User: What surface of the target does this binder cover, and what do the sequences look like?

Reply: It covers a patch of helices and loops, leucine-rich with charged edges, on a PIN domain nuclease from an Acidobacteriaceae toxin-antitoxin system.

Target: MNAEPKRTVNKVVLDASVILALLKEERIDERALDLVQGGYMSAVNVAEVFSKLSDLGPSPSEAMEKISALLELLEEIVPFTNGQARTAGALRESTRHLGLSLGDRACLALAIALQADVYTVDLNWLSLGISGINIKALR

Starting binder: MFMKKIKKFFKKQAKELQKELKEAVKDGNFDPEEVQKLKIKLAVLYKAAKDVKELQEMIKKAEQ

Folding the sequences together gives this model.
Amino acid sequence: MNAEPKRTVNKVVLDASVILALLKEERIDERALDLVQGGYMSAVNVAEVFSKLSDLGPSPSEAMEKISALLELLEEIVPFTNGQARTAGALRESTRHLGLSLGDRACLALAIALQADVYTVDLNWLSLGISGINIKALR
Amino acid sequence: MFMKKIKKFFKKQAKELQKELKEAVKDGNFDPEEVQKLKIKLAVLYKAAKDVKELQEMIKKAEQ
Repeated sequence: MNAEPKRTVNKVVLDASVILALLKEERIDERALDLVQGGYMSAVNVAEVFSKLSDLGPSPSEAMEKISALLELLEEIVPFTNGQARTAGALRESTRHLGLSLGDRACLALAIALQADVYTVDLNWLSLGISGINIKALR
Repeated sequence: MFMKKIKKFFKKQAKELQKELKEAVKDGNFDPEEVQKLKIKLAVLYKAAKDVKELQEMIKKAEQ
């Protein structure tokens, strides 16, 4: 491909729900794996994936071994920084009505830091009006 | 089916990498480092496909 549309320049941030939906074979938009390839995730959301996987059957060591190749498709698993922590804290008031977890707010904080498109399977996120990012659902 | 979509994704990626590898060696005038990088990418992709399938099967079995 010799030409790329401008819209492909935006970074992609995925929350844990996208990864979990893929692993649980839940209904999800067919673009999900294309978006994982080259996408970004907060290390907090990766930890959330491992935690949820241990509840689904695989031992922690099995989960870590078998998911690592999928996670290698990501451009980066981003450390949770002090700046992101401040942003995640500040997001509590505007997201309280949806009951977003710290992990959800960490995802949004990373997206704000990267000025990224955020992908989730949770349709409720579409009601959030957060300046500087676009929130998109994969359902 | 959702399982078909994941399998289809990995198959598509593998075909594109195989095509790149074929083009990289096509005329016999190739960069060995580039060829090695493509081979490694293909191996990682196959491992990812296998591991994701096995993880999905483990999750499905545990839900029974």

The binder is a 64-residue miniprotein with two helices. All structures and effects here are computer predictions, untested by experiment. Each mutant is compared with the parent, the best design so far.

User: What do A48V and Q56E do in the binder's second helix?

Reply: Predicted affinity falls. In the parent, Ala48 rests on target Ala69, and Gln56 hydrogen-bonds to the backbone of target Leu22. Glutamate cannot donate that bond and may repel target Glu25, but the mutant has no reliable pose to confirm this.

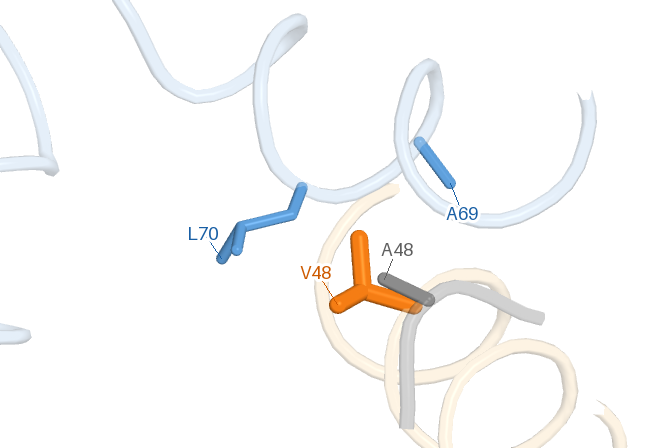
A48V near target Ala69 and Leu70, with the old side chain gray, the new one orange and target residues blue. Here and below, any dashes link polar atoms that lie close in one sampled model; the text follows the consensus of the predictions, so the two can differ.

User: And I6T with E63R?

Reply: This pair is predicted to strengthen binding and becomes the parent. Thr6 keeps isoleucine's contact with target Leu33. Arg63 reaches target Lys24, where glutamate had no steady contact, but their like charges leave the gain without a clear explanation.

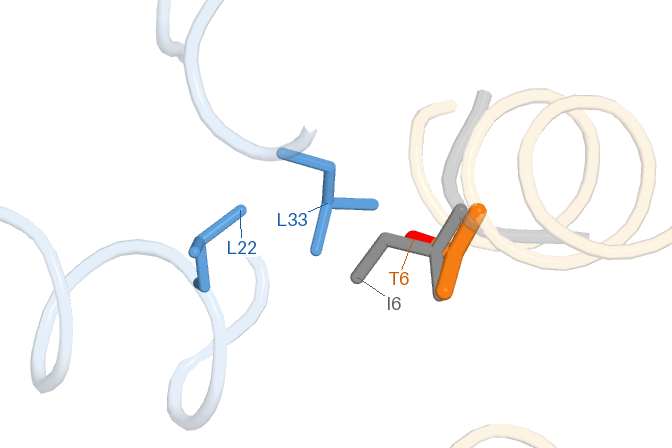
I6T near target Leu22 and Leu33.

User: How about K47L and Q56I?

Reply: Expect a much weaker binder, with no dependable pose. The changes replace Lys47, which lies against target Ala69, and remove Gln56's hydrogen bond to target Leu22. Either could be responsible.

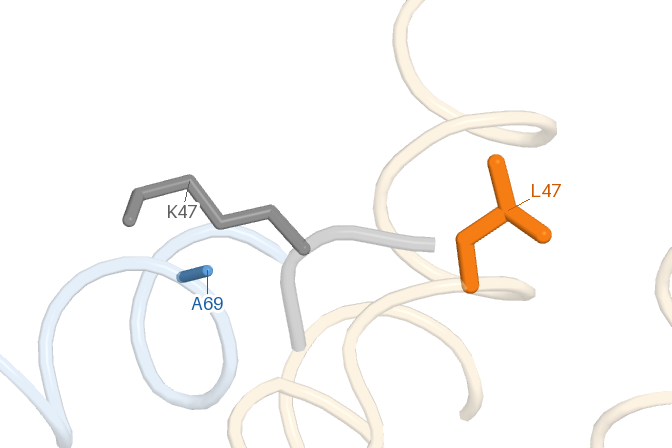
K47L near target Ala69, overlaid on the parent's pose.

User: What happens with L17N and V44T?

Reply: Predicted affinity rises, and both carry forward. Leu17 had no steady partner, whereas Asn17's amide hydrogen-bonds to target Gln37. Val44 only grazed the target, while Thr44 sits against its Ala69 and Leu73. Both may help, although Thr6 loses contact with target Leu33.

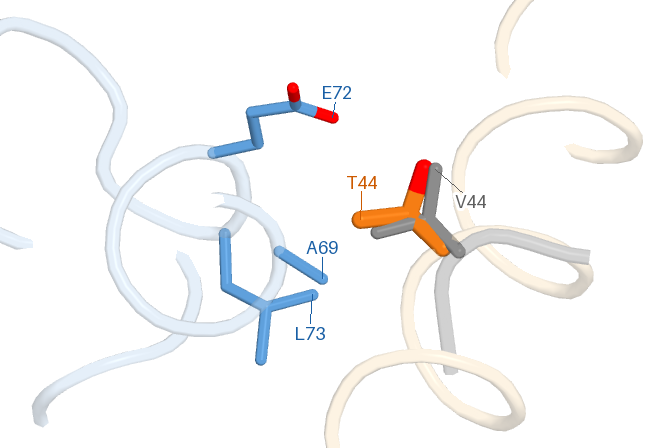
V44T near target Ala69, Glu72 and Leu73.

User: What about K41Y with A48M?

Reply: They are predicted to weaken binding greatly. Tyr41 loses lysine's contact with target Gln37. Met48 keeps target Ala69 but trades Leu70 for Leu73, and the pose shifts, perhaps because methionine needs more room than alanine.

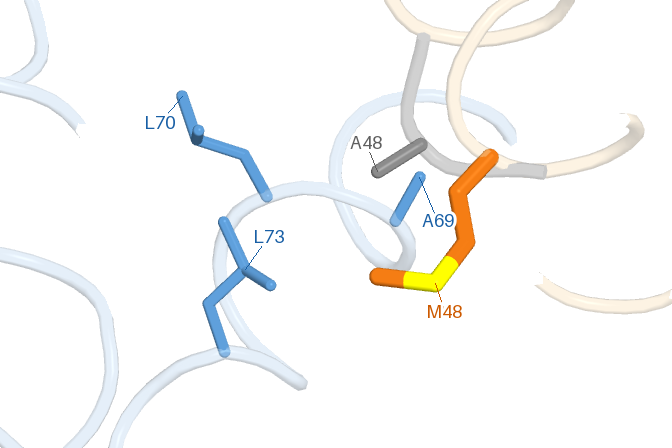
A48M near target Ala69, Leu70 and Leu73.

User: And F9M with L55Q?

Reply: Predicted affinity falls sharply, and the pose becomes uncertain. Phe9 lay against target Glu30 and Leu33, and Leu55 nestled among target Leu23, Leu53, Pro58 and Lys66. A polar amide probably suits that greasy pocket poorly, though the methionine's effect cannot be separated out.

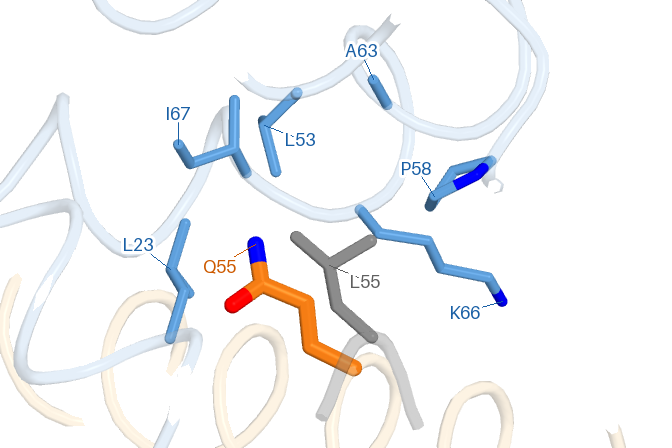
L55Q among target Leu23, Leu53, Pro58 and Lys66, overlaid on the parent's pose.

User: What do F9L and Q56I give?

Reply: This mutant is expected to be a much stronger binder and becomes the parent. Leu9 still contacts target Glu30 and Leu33, and Ile56 still contacts target Leu23 and Glu25. Gln56's hydrogen bond to the target's Leu22 backbone disappears, but Thr6 now supplies one and also bonds to target Glu25. The smaller leucine may let the first helix settle differently. Since Q56I also accompanied K47L, its value may depend on the rest of the binder.

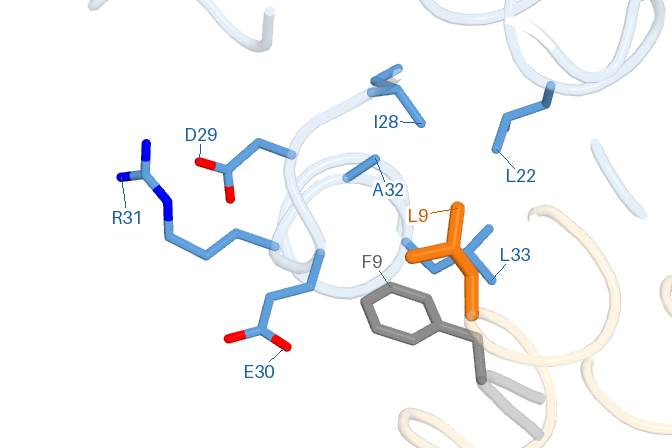
F9L near target Ile28, Glu30 and Leu33.

User: How do Q13Y and K47V fare?

Reply: Predicted affinity drops steeply, leaving no trustworthy pose. Gln13 hydrogen-bonded to target Asp34 and Gln37, a network a bulky ring is unlikely to reproduce. Valine also shortens the side chain that met target Ala69.

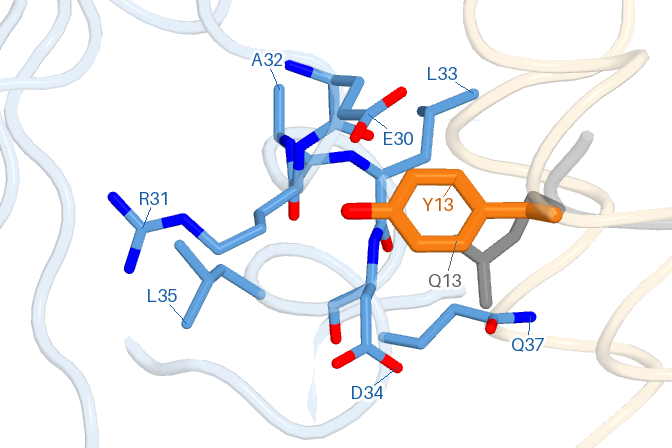
Q13Y near target Leu33, Asp34 and Gln37, overlaid on the parent's pose.

User: And Q13Y with F10S?

Reply: This too is expected to be a far weaker binder, without a settled pose. Serine removes the ring that covered target Leu33. The repeated result casts suspicion on Tyr13, though it never appears alone.

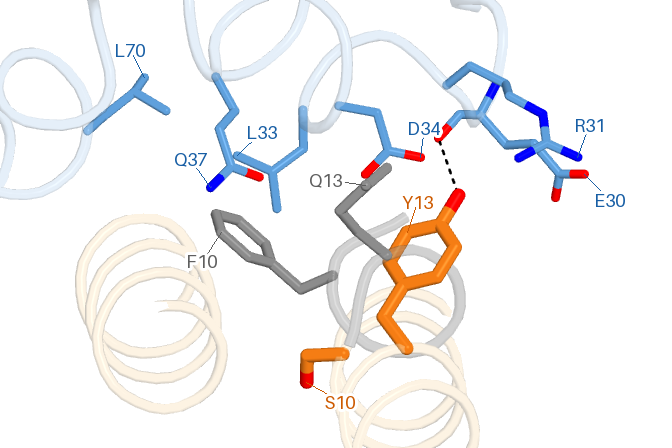
Q13Y and F10S near target Leu33, Asp34 and Gln37.

User: What about D31S and M58I?

Reply: The pair is predicted to weaken binding markedly, and no clear pose emerges. Asp31, in a binder loop, hardly reached the target. Met58 lay along target Glu62 and Lys66, where branched isoleucine may fit less well than a flexible chain.

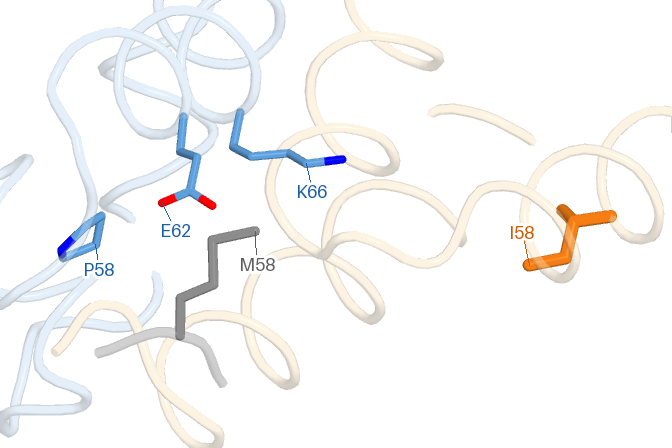
M58I near target Pro58, Glu62 and Lys66, overlaid on the parent's pose.

User: What comes of K41V with R63I?

Reply: Predicted affinity falls a long way, with the binder's placement uncertain. Arg63 only brushed target Leu56, while Lys41 leaned on target Gln37, which valine may be too short to reach.

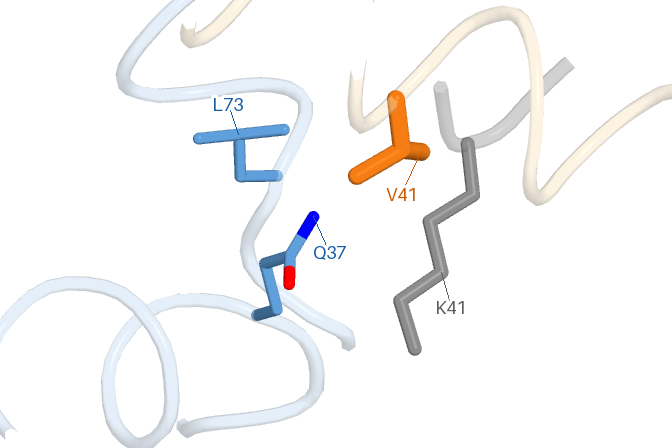
K41V near target Gln37 and Leu73, overlaid on the parent's pose.

User: And M3N with A48F?

Reply: Expect a far weaker binder, lacking a reliable pose. Met3 lay against target Glu25, and Ala48 against target Ala69 and Leu70. Every enlargement of Ala48 has accompanied a loss, which suggests crowding, although each came with another change.

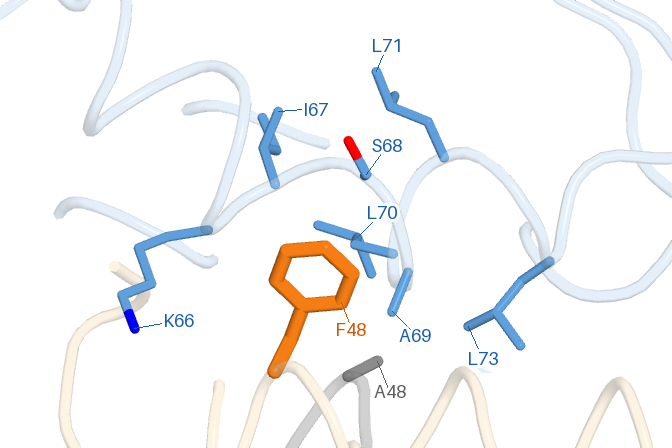
A48F near target Ala69, Leu70 and Leu73, overlaid on the parent's pose.

User: How about L45I and E54R?

Reply: They are predicted to weaken binding severely, and the pose is unresolved. Leu45 only skimmed target Gln37 and Leu73. Glu54 formed a salt bridge with target Lys66, so reversing its charge is the likelier cause.

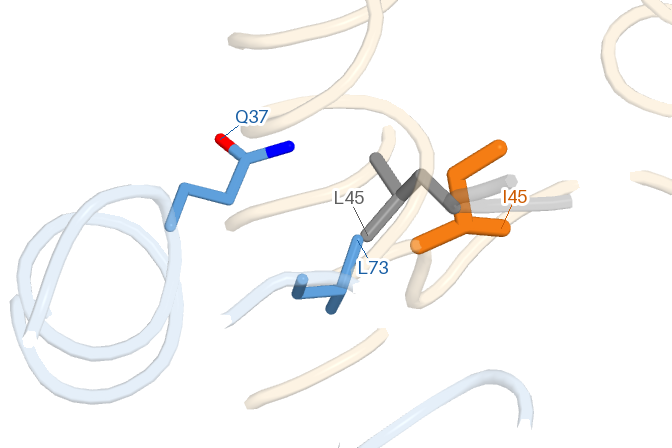
L45I near target Gln37 and Leu73, overlaid on the parent's pose.

User: What do K5V and N17Q do?

Reply: Predicted affinity falls. Gln17 keeps the hydrogen bond to target Gln37. Lys5 lay against target Arg27 despite their like charges, whereas Val5 just grazes target Ile28. The backbones of binder Met3 and Thr6 lose their bonds to target Glu25, suggesting a looser N-terminus.

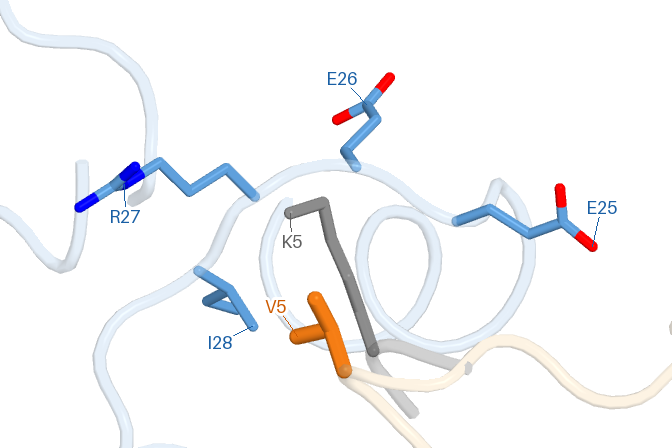
K5V near target Glu25, Arg27 and Ile28.

User: And F2I with R63Q?

Reply: The mutant is expected to be a stronger binder, so both changes stay. Phe2 scarcely met target Glu25, while Ile2 rests on target Glu30 and forms a backbone-to-backbone hydrogen bond with it. Binder Met3 moves from target Glu25 to Arg27. Gln63, like arginine, only brushes target Leu56, so the rearranged N-terminus seems the likelier source.

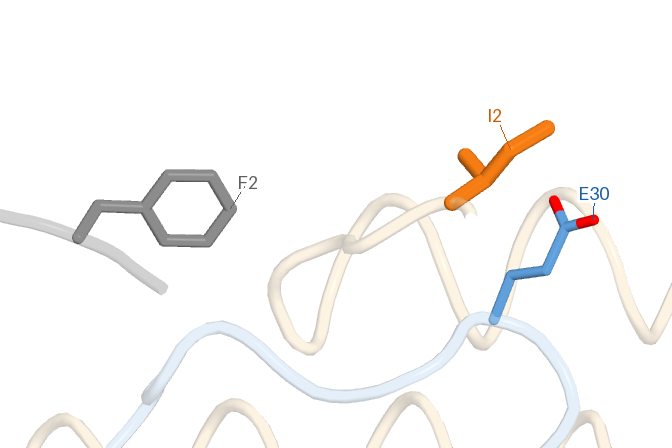
F2I near target Glu30, with the old binder overlaid on the new pose.

User: What about E54K and L55Y?

Reply: Predicted affinity plunges, and no convincing pose remains. Lysine replaces the acid that paired with target Lys66, and tyrosine may overfill the pocket beside target Leu23 and Leu53.

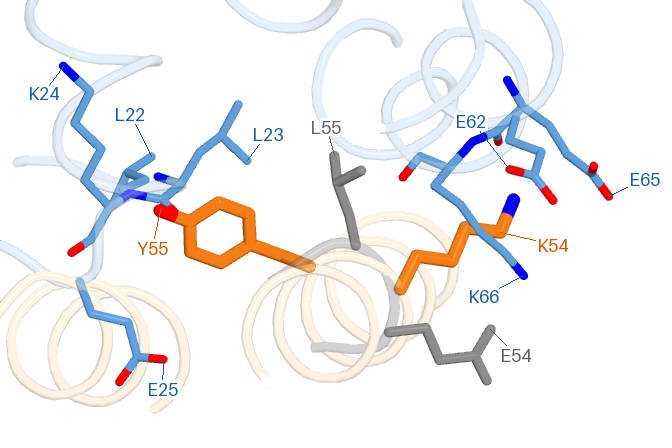
L55Y and E54K near target Leu23, Glu62 and Lys66, overlaid on the parent's pose.

User: And K4E with N17Q?

Reply: Together they are predicted to weaken binding greatly. Lys4 lay against target Glu30 and bonded backbone to backbone with target Ile28. Glu4 has no steady contact, perhaps repelled by this acidic loop, and Ile2 also lets go of Glu30. Gln17 now only grazes target Gln37.

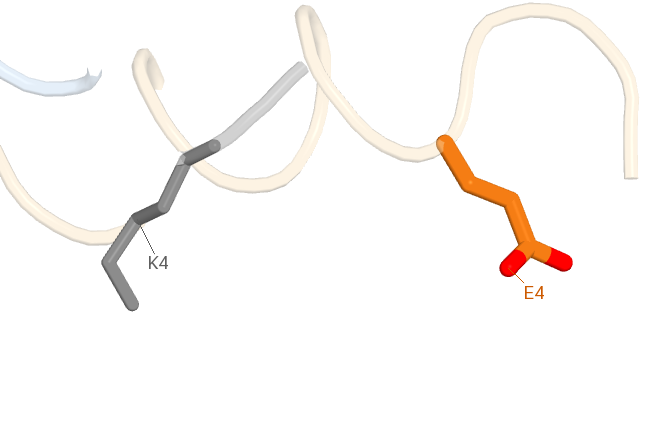
K4E, with the old binder overlaid on the new pose and no target residue close enough to draw.

User: Which design comes out best?

Reply: The one carrying F2I, I6T, F9L, L17N, V44T, Q56I and E63Q. Its modelled interface is confident, and it is expected to be a much stronger binder than the starting design.

Final binder: MIMKKTKKLFKKQAKENQKELKEAVKDGNFDPEEVQKLKIKLATLYKAAKDVKELIEMIKKAQQ

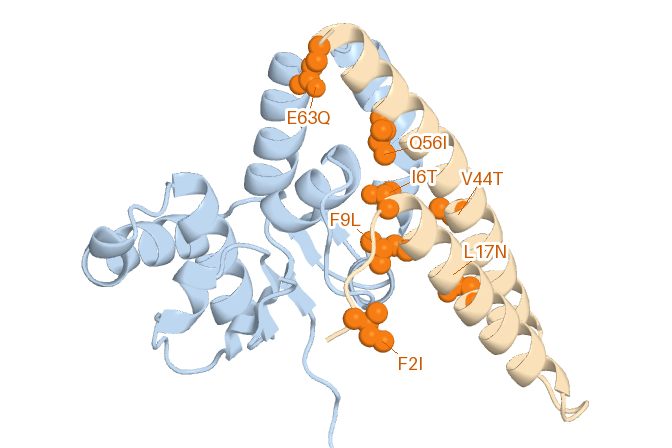
The final complex, with the target pale blue, the binder pale orange and side chains that differ from the start as orange spheres.

User: So what does this target want from a binder?

Reply: Because the changes came in pairs, individual preferences are inferences. The predictions favor aliphatic side chains at binder positions 55, 56 and 59, covering target Leu23, Leu53, Leu56 and Pro58. They also favor small Ala48 and Thr44 over target Ala69, and acidic Glu54 opposite target Lys66.

On the binder's first helix, they favor Leu9 and Phe10 against target Leu33, with polar side chains for hydrogen bonds: Thr6 to the target's Leu22 backbone, and Gln13 and Asn17 toward its Asp34 and Gln37. The N-terminus does best with Ile2, Lys4 and Lys5 along the target loop from Glu25 to Glu30.

The predictions argue against extra bulk at binder positions 13 and 48, a polar or aromatic residue at 55, charge reversal at 4 or 54, and replacing Lys41, Lys47 or Met58.